Scientist: Our target is YedF, a sulfurtransferase-like selenium metabolism protein from Bacillota, and the binder is a nanobody.

Target sequence: MKNIIVINSDKMGSGDDDLGHKLMGAFLKKLWARRESPELVILYNSGVRLLSKENGYMDVMHGLDEKGVEIIACGTCIDAYDMRASMTTGRISNMEEIVDIMMKAKKVITI

Starting nanobody: EVQLVESGGGLVQPGGSLRLSCAASGFTIEKYEMSWVRQAPGKGLEWIGRINLIDVAMYNPSLKSLVTISRDNSKNTLYLQMNSLRAEDTATYYCARRARGVVYDSGDYGAMDYWGQGTTVTVSS

Here is the predicted structure of the unmutated complex.
Amino acid sequence: MKNIIVINSDKMGSGDDDLGHKLMGAFLKKLWARRESPELVILYNSGVRLLSKENGYMDVMHGLDEKGVEIIACGTCIDAYDMRASMTTGRISNMEEIVDIMMKAKKVITI
Amino acid sequence: EVQLVESGGGLVQPGGSLRLSCAASGFTIEKYEMSWVRQAPGKGLEWIGRINLIDVAMYNPSLKSLVTISRDNSKNTLYLQMNSLRAEDTATYYCARRARGVVYDSGDYGAMDYWGQGTTVTVSS
Repeated sequence: MKNIIVINSDKMGSGDDDLGHKLMGAFLKKLWARRESPELVILYNSGVRLLSKENGYMDVMHGLDEKGVEIIACGTCIDAYDMRASMTTGRISNMEEIVDIMMKAKKVITI
Repeated sequence: EVQLVESGGGLVQPGGSLRLSCAASGFTIEKYEMSWVRQAPGKGLEWIGRINLIDVAMYNPSLKSLVTISRDNSKNTLYLQMNSLRAEDTATYYCARRARGVVYDSGDYGAMDYWGQGTTVTVSS
């Protein structure tokens, strides 16, 4: 089964910002701990900030990558957030590929 | 040990078609992004395209109408279908695996950790 997770923000949900960051950390750690994993994680908008070595997510994002999750980041978003110097993993992509992935995936989970 | 072995090259006439294979061993091909790259005699490397874990492929825009990348996960094998071949398509064709844990953009050959030995395609009358 081809499962994809889309992360469109560095905060899980809209509301309190500190809580949103804590929920995102908890979500990623639980995703990392699962036996089953999604094939891809797509990051756009502020979601690309999860790839920064400075934001406290580096270990979990590398952990997902090492267990075989392909991490794909919107290139326009990487540039808008000035992430090229701080990111340590992830494949840079464009909106054409991201749309194709979303349309081909069997299940897309957006958080 | 990770290995990639290309096959299916040879002599083909202009206008012909050819399907190249890349047999993978030592890892599960469906768990990695894979690429095809070519090198014409006396030229540098030219990226052809890549295929991701859910079989979405991206191609060099200059080659997009001529090539198709696919794979058969049950055979652990990557394929490159080439159509309407021209003399300028004469090259050695390589498959390569994207490394994990590194930043990767298209054409970044340093982000590929394993390469095949190549298979040579000659397009000639």

What is the site like?

Colleague: It spans strands, helices and loops. The target offers hydrophobic side chains such as Leu40 and Ile101 among many charged ones, including Asp65, Glu70, Arg84, Arg91 and Glu97. Numbering is sequential along each chain, not by an antibody scheme. All structures and binding outcomes here are predicted rather than measured.

Scientist: Call the best design so far the parent. What happens in the first trial, with Ile54Asp, Val56Tyr and Gly101Ser in the nanobody?

Colleague: Predicted affinity is far lower. In the parent's CDR2 loop, Ile54 rests against target Lys2, Glu39, Leu40 and Ile101, and Val56 against target Asp100, Ile101 and Lys104. In CDR3, Gly101 makes a backbone hydrogen bond to target Asp65. Aspartate probably suits that partly greasy, partly acidic spot poorly, but the variant has no reliable pose and any of the mutations could be responsible.

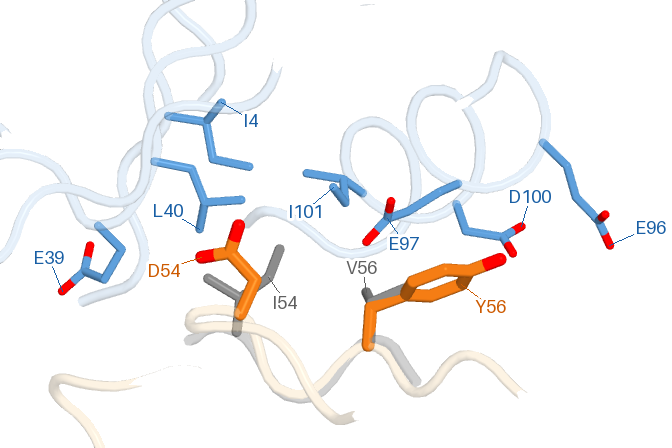
Ile54Asp and Val56Tyr are laid onto the parent's pose near target Leu40 and Ile101, with old side chains gray, new ones orange and target residues blue. Here and below, any dashes link polar atoms that lie close in one sampled model; the text counts only contacts that most of the models share.

Scientist: What does Leu53His do?

Colleague: It is predicted to diminish binding sharply. Leu53, in CDR2, lies against target Glu70 and hydrogen-bonds to it through the backbone. Histidine's polar, rigid ring may fit there less well, although its own contacts are uncertain.

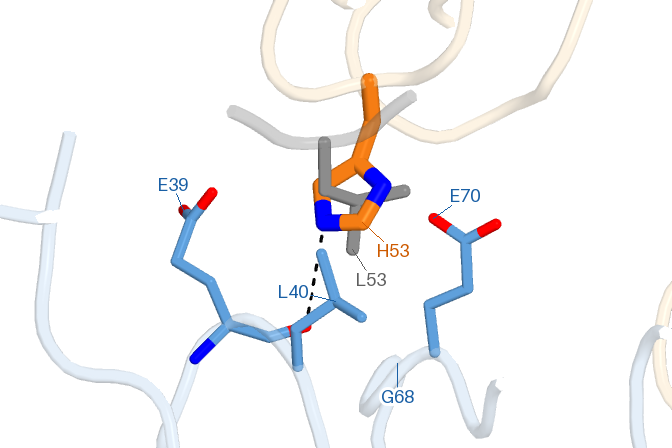
Leu53His is shown with target Glu39, Leu40, Gly68 and Glu70.

Scientist: How about Asn52Ser, Val56Phe and Asp105Ala?

Colleague: Together they give much lower predicted affinity, with no dependable pose. The parent's Asn52 only grazes the target, but Asp105 in CDR3 forms a salt bridge with target Arg84 and touches target Ile92. Alanine cannot keep that bridge, and phenylalanine may crowd the space valine fills.

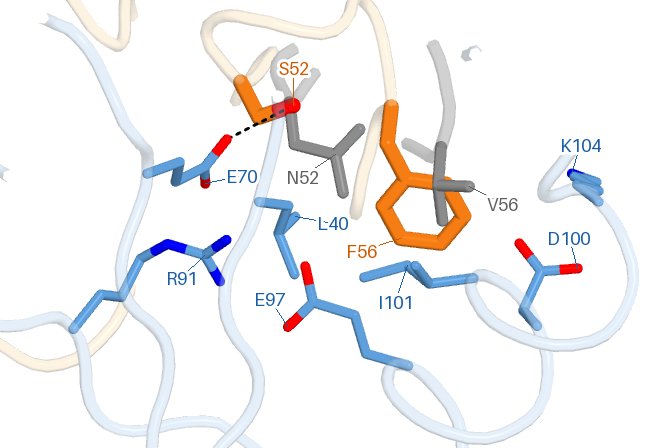
Val56Phe and Asn52Ser appear with target Glu97, Asp100, Ile101 and Lys104.

Scientist: And Arg50Asn, Leu53Tyr and Ile54Leu, all in CDR2?

Colleague: Predicted affinity is far lower than the parent's. Arg50 forms a salt bridge with target Glu97 while lying against target Arg91, despite their shared charge. Asparagine is short and neutral, so it cannot replace that bridge. The variant cannot be placed reliably, and the three effects cannot be separated.

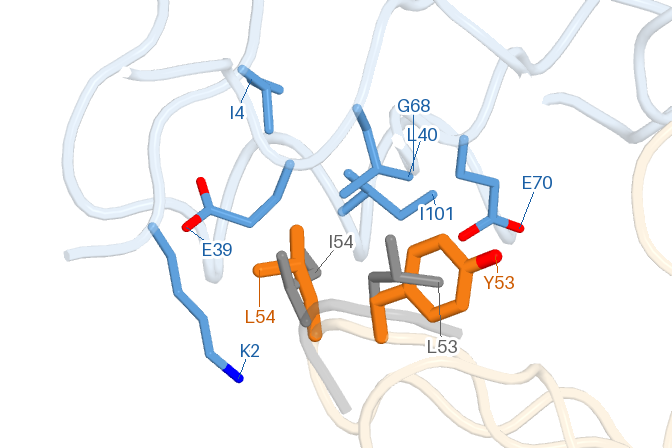
Ile54Leu and Leu53Tyr are shown near target Glu39, Leu40 and Glu70.

Scientist: What comes of Val56Tyr, Arg100Asn and Tyr104Ser?

Colleague: They are predicted to diminish binding greatly. In the parent's CDR3, Arg100 leans on target Asp65, while Tyr104 pairs its backbone with those of target Gly90 and Ile92 and touches target Arg91. Serine could keep backbone bonds in principle, but no trustworthy pose shows whether it does, or whether tyrosine fits at binder position 56.

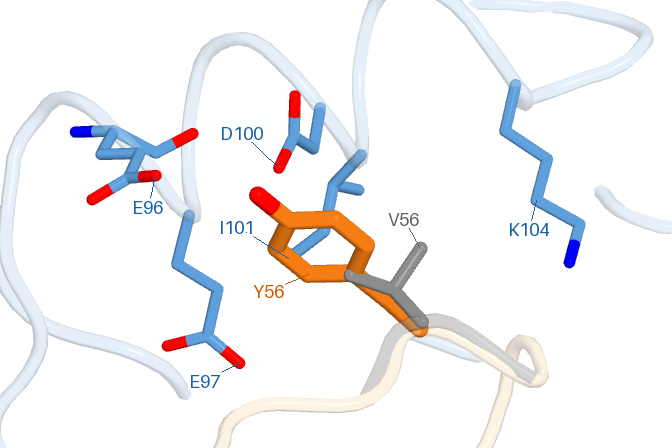
Val56Tyr is laid onto the parent's pose beside target Asp100, Ile101 and Lys104.

Scientist: The next trial combines Arg50Lys, Ile54Leu and Gly101Asn. How does it fare?

Colleague: Its predicted affinity is much lower, and its placement is unclear. Lysine keeps the charge that pairs with target Glu97 but lacks arginine's flat end group. Asparagine may also restrict the backbone that bonds to target Asp65. Neither explanation is tested alone here.

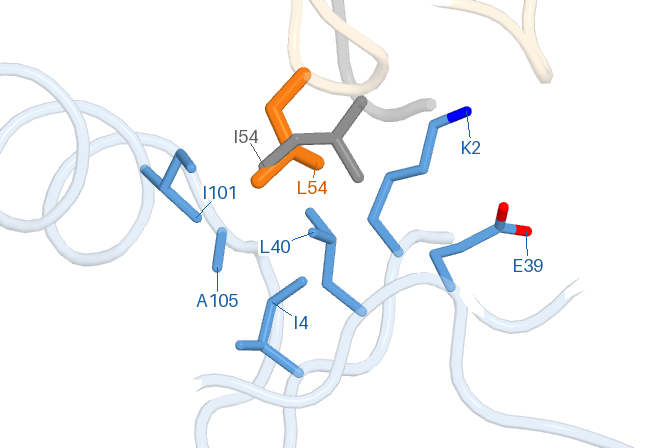
Ile54Leu is drawn among target Lys2, Ile4, Leu40 and Ile101.

Scientist: What about Gly101Leu by itself?

Colleague: That is predicted to diminish binding severely. Glycine allows backbone shapes that other residues find costly, and the bond to target Asp65 may need one. Leucine might also simply lack room; without a credible pose, both ideas remain inferences.

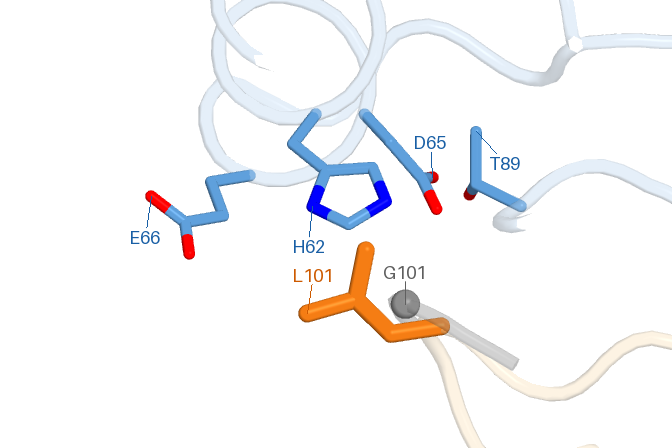
Gly101Leu is shown with target His62, Asp65, Glu66 and Thr89.

Scientist: And Lys31His, in CDR1?

Colleague: Predicted affinity is far lower. Lys31 has no lasting contact with the target and the variant has no settled pose, so the contacts don't explain this result.

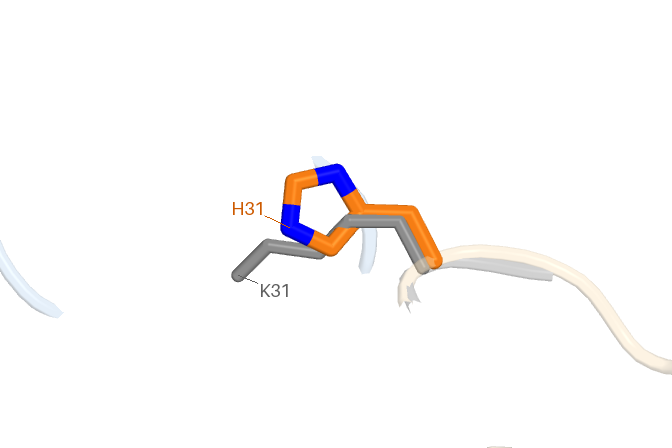
Lys31His is shown with no target residue close enough to draw.

Scientist: What do Ile54Leu, Tyr109His and Gly110Ser do together?

Colleague: They leave predicted affinity much lower and the pose unresolved. Of the original residues, only Ile54 consistently touches the target, around its Leu40. The other two might help shape CDR3, but this trial cannot assign the loss.

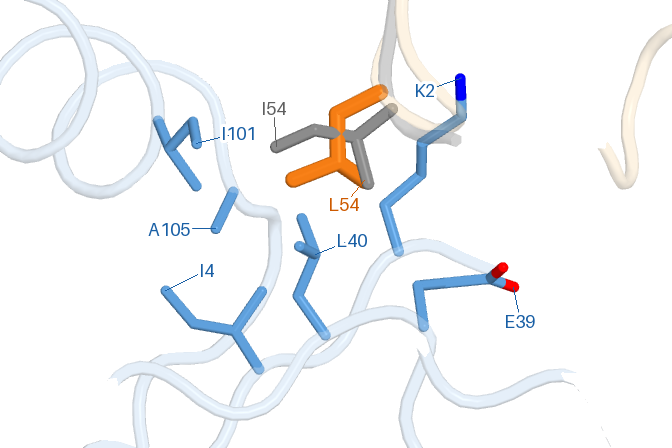
Ile54Leu appears beside target Glu39, Leu40, Ile101 and Ala105.

Scientist: How does Val102Asn compare with the parent?

Colleague: It is predicted to diminish binding steeply. Val102, in CDR3, only brushes target Asp65, Thr88, Thr89 and Gly90, which hardly accounts for the loss of a clear pose. Perhaps valine's branched side chain favors an extended backbone that positions its neighbors.

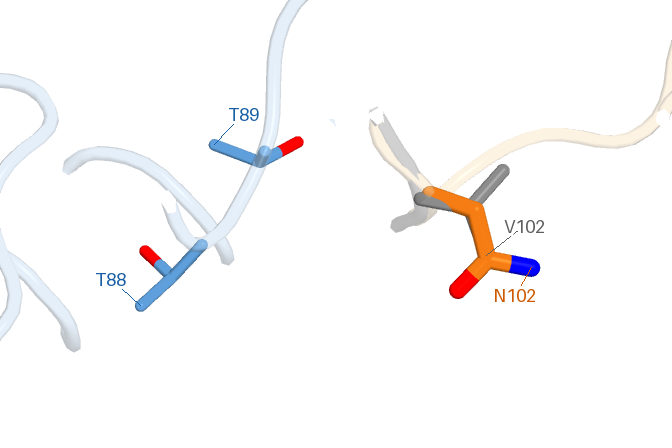
Val102Asn is shown next to target Thr88 and Thr89.

Scientist: What about Tyr104Ala?

Colleague: Predicted affinity is higher, and this variant becomes the parent. Ala104 keeps the backbone hydrogen bonds to target Gly90 and Ile92 and still touches target Arg91, so the ring appears dispensable. Binder Arg98 now has its charge close to target Arg91, hardly an obvious benefit. The contacts don't explain the gain, though a smaller side chain may let the loop settle more easily.

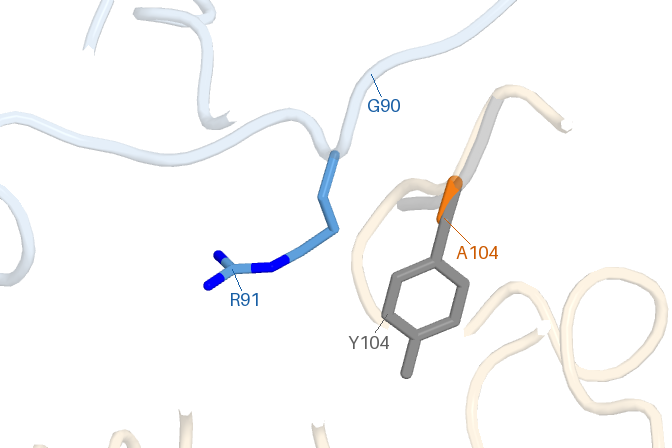
Tyr104Ala is shown with target Gly90 and Arg91.

Scientist: With Ala104 carried forward, what do Ile54Leu, Asp105Glu and Tyr109Ile do?

Colleague: The set is predicted to diminish binding heavily, leaving no reliable pose. Leucine remains hydrophobic, and glutamate could still pair with target Arg84. Tyr109 makes no stable target contact, so an effect on loop shape is possible but unproven.

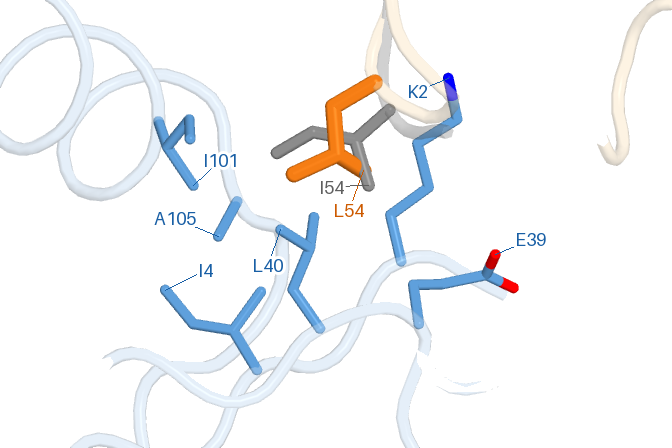
Ile54Leu is drawn with target Ile4, Glu39, Leu40 and Ile101.

Scientist: And Ile54Leu alone?

Colleague: Predicted affinity is lower. In this parent, Ile54 nestles against target Lys2, Glu39, Leu40, Ile101 and Ala105. Leucine keeps most of that but trades target Ile101 for Ile4. It branches farther from the backbone, which seems a poorer fit in this setting.

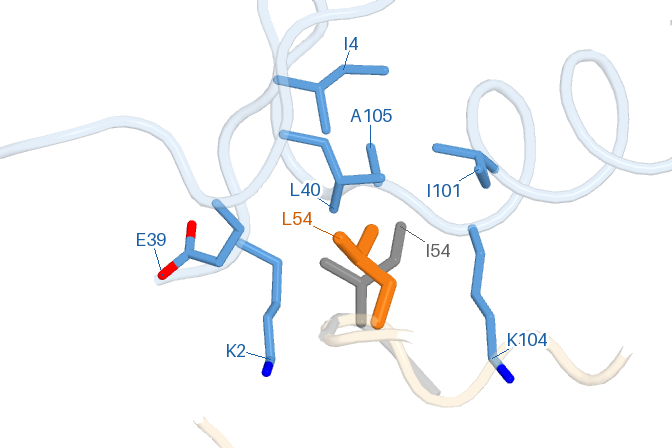
Ile54Leu is shown among target Ile4, Leu40, Ile101 and Ala105.

Scientist: What if Ile54Leu comes with Asp105Glu and Met112Leu?

Colleague: Predicted affinity is about the same, so the parent stays. Leu54 makes the same trade and adds a backbone hydrogen bond to target Lys104. Glu105 preserves the contacts with target Arg84 and Ile92, and binder Asn52 gains a hydrogen bond to target Glu97. Binder position 112 has no steady contact either way. The new bonds may offset leucine's cost.

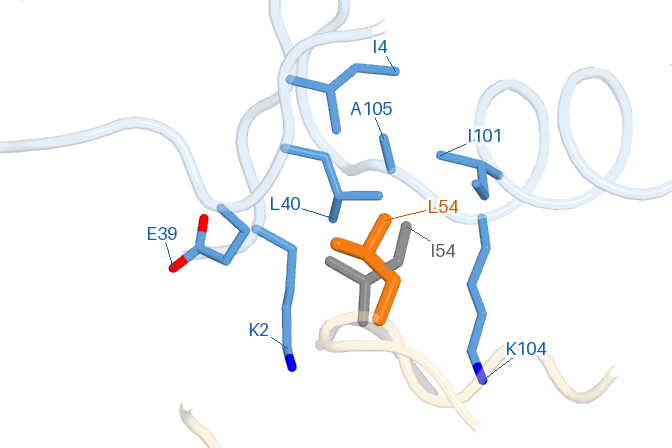
Ile54Leu appears with target Ile4, Leu40, Lys104 and Ala105.

Scientist: How do Ile54Val, Ala104Tyr and Gly110Ser fare?

Colleague: They are predicted to diminish binding greatly, and the pose becomes uncertain. Valine offers less surface to the patch around target Leu40, and tyrosine undoes the earlier favorable mutation beside target Arg91. Serine could also alter CDR3, so the cause may be shared.

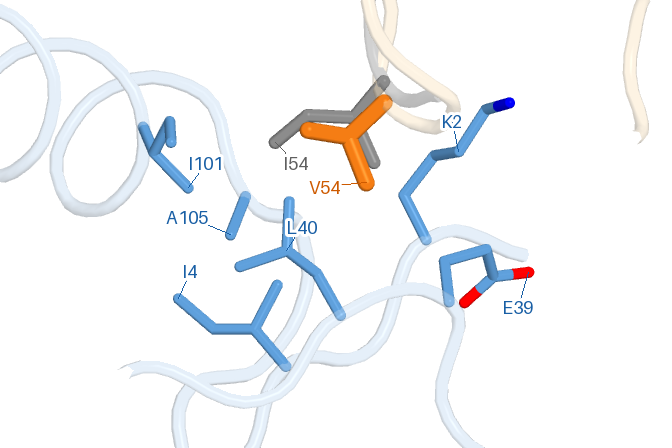
Ile54Val is shown near target Lys2, Leu40, Ile101 and Ala105.

Scientist: What does Arg50Ser do on its own?

Colleague: Predicted affinity is far lower, with no convincing pose. Serine cannot form the salt bridge to target Glu97 and is probably too short to lie against target Arg91. Those contacts apparently outweigh any repulsion between the arginines.

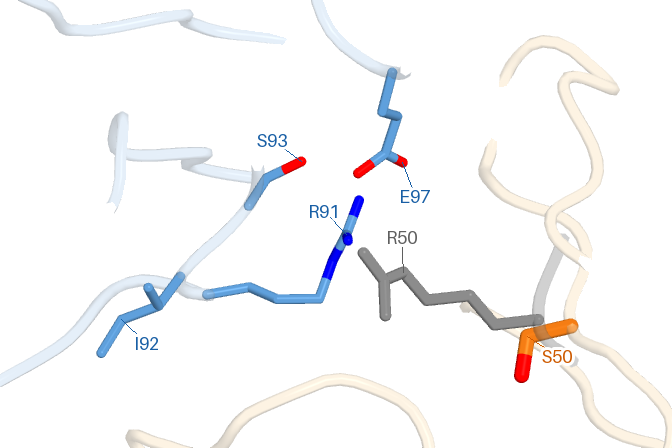
Arg50Ser is drawn with target Arg91, Ile92, Ser93 and Glu97.

Scientist: And Val56Ala, Arg98Ser and Ala104Val?

Colleague: This combination has much lower predicted affinity. Alanine would cover less of the target around Ile101, while the other mutations change CDR3 residues that both touch target Arg91. Lost packing is plausible, but the new contacts cannot be read with confidence.

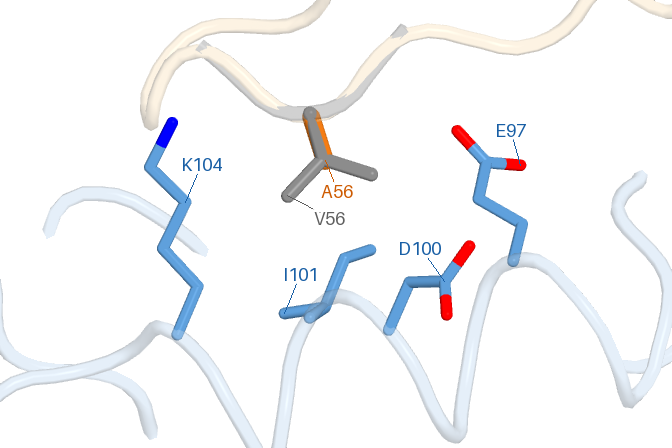
Val56Ala is laid onto the parent's pose near target Asp100, Ile101 and Lys104.

Scientist: What happens with Ile54Leu, Asp105Glu and Ser106Asp?

Colleague: They are predicted to boost binding greatly, and all three pass into the new parent. Ser106 in CDR3 has no persistent contact, whereas Asp106 forms a salt bridge with target Arg91. Glu105 keeps the bridge to target Arg84. Leu54 sits against target Ile4, Glu39, Leu40 and Ala105, giving up target Lys2 and Ile101 but adding a backbone hydrogen bond to target Lys104.

Elsewhere, binder Asn52 gains a hydrogen bond to target Glu97, Val102 a backbone bond to target Thr89, and Val103 contact with target Ile92. Binder Glu33 loses its packing against target Arg91 but also its closeness to the like-charged target Glu97.

An acid plausibly helps where binder Arg50 and Arg98 crowd target Arg91 with positive charge. Still, Ser106Asp is never tested alone, and the closest comparison also carries Met112Leu, so the gain belongs to the combination.

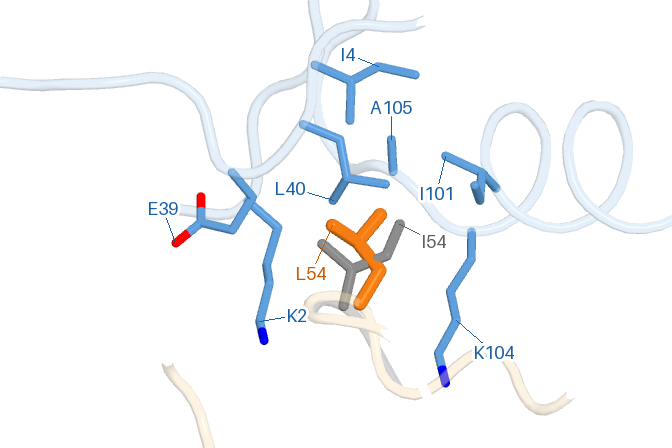
Ile54Leu is shown with target Ile4, Glu39, Leu40, Lys104 and Ala105.

Scientist: On that parent, what do Arg50His, Met58Arg and Ala104Glu do?

Colleague: Predicted affinity is far lower, and no clear pose emerges. Histidine is unlikely to keep the salt bridge to target Glu97. Met58, in CDR2, lies against target Glu96 and Glu97, where arginine might seem suitable, as might glutamate beside target Arg91. Any such benefit is hidden in the overall loss.

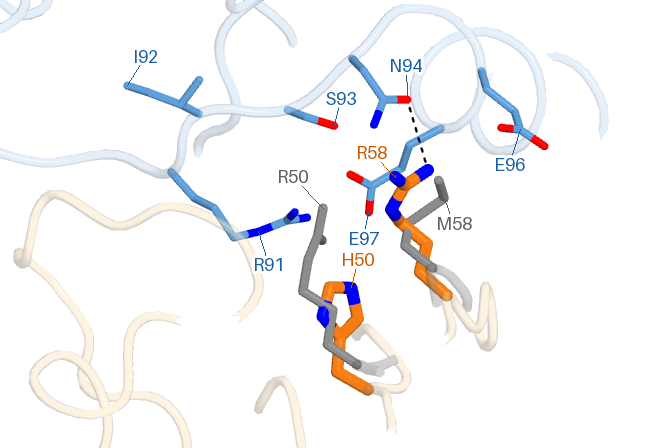
Met58Arg and Arg50His appear with target Arg91, Glu96 and Glu97.

Scientist: Which design is best overall?

Colleague: The one carrying Ile54Leu, Tyr104Ala, Asp105Glu and Ser106Asp. Its predicted affinity is far higher than the starting nanobody's, and its interface is modelled with confidence.

Final nanobody: EVQLVESGGGLVQPGGSLRLSCAASGFTIEKYEMSWVRQAPGKGLEWIGRINLLDVAMYNPSLKSLVTISRDNSKNTLYLQMNSLRAEDTATYYCARRARGVVAEDGDYGAMDYWGQGTTVTVSS

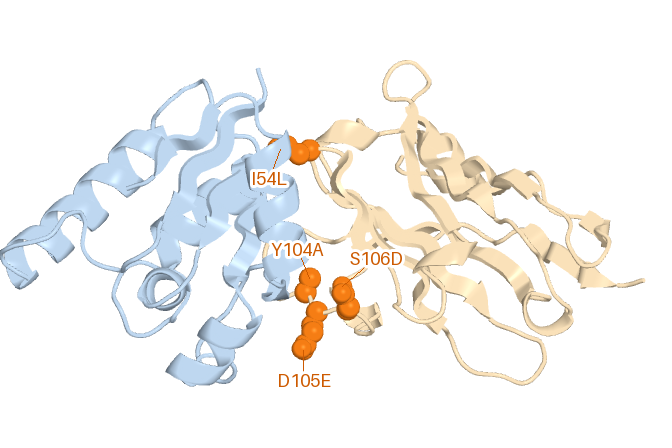
The whole final complex shows the target in pale blue and the binder in pale orange, with side chains that differ from the start as orange spheres.

Scientist: So what does this target want from a binder?

Colleague: The predictions favor a CDR3 that pairs its backbone with target Gly90 and Ile92. Alanine is preferred to tyrosine at binder position 104, with Gly101 and Val102 retained just before it. They also favor acids at binder positions 105 and 106, facing target Arg84 and Arg91, and arginine at 50, reaching target Glu97. Binder Glu33 and framework Lys64 add salt bridges to target Arg91 and Glu96, though no trial tests them.

In CDR2, the favored side chains are aliphatic: Leu53 against target Glu70, Val56 against target Ile101, and isoleucine or leucine at 54 beside target Leu40. Leucine there depends on its company, since alone it lowers predicted affinity.

The clearest things to avoid are Arg50Ser, Leu53His, Gly101Leu, Val102Asn and Lys31His, each predicted to diminish binding greatly by itself. Aromatics at binder position 56 and an acid at 54 are suspect, but appear only alongside other mutations. Even residues that scarcely meet the target, such as binder Lys31, can be ones the predictions favor keeping.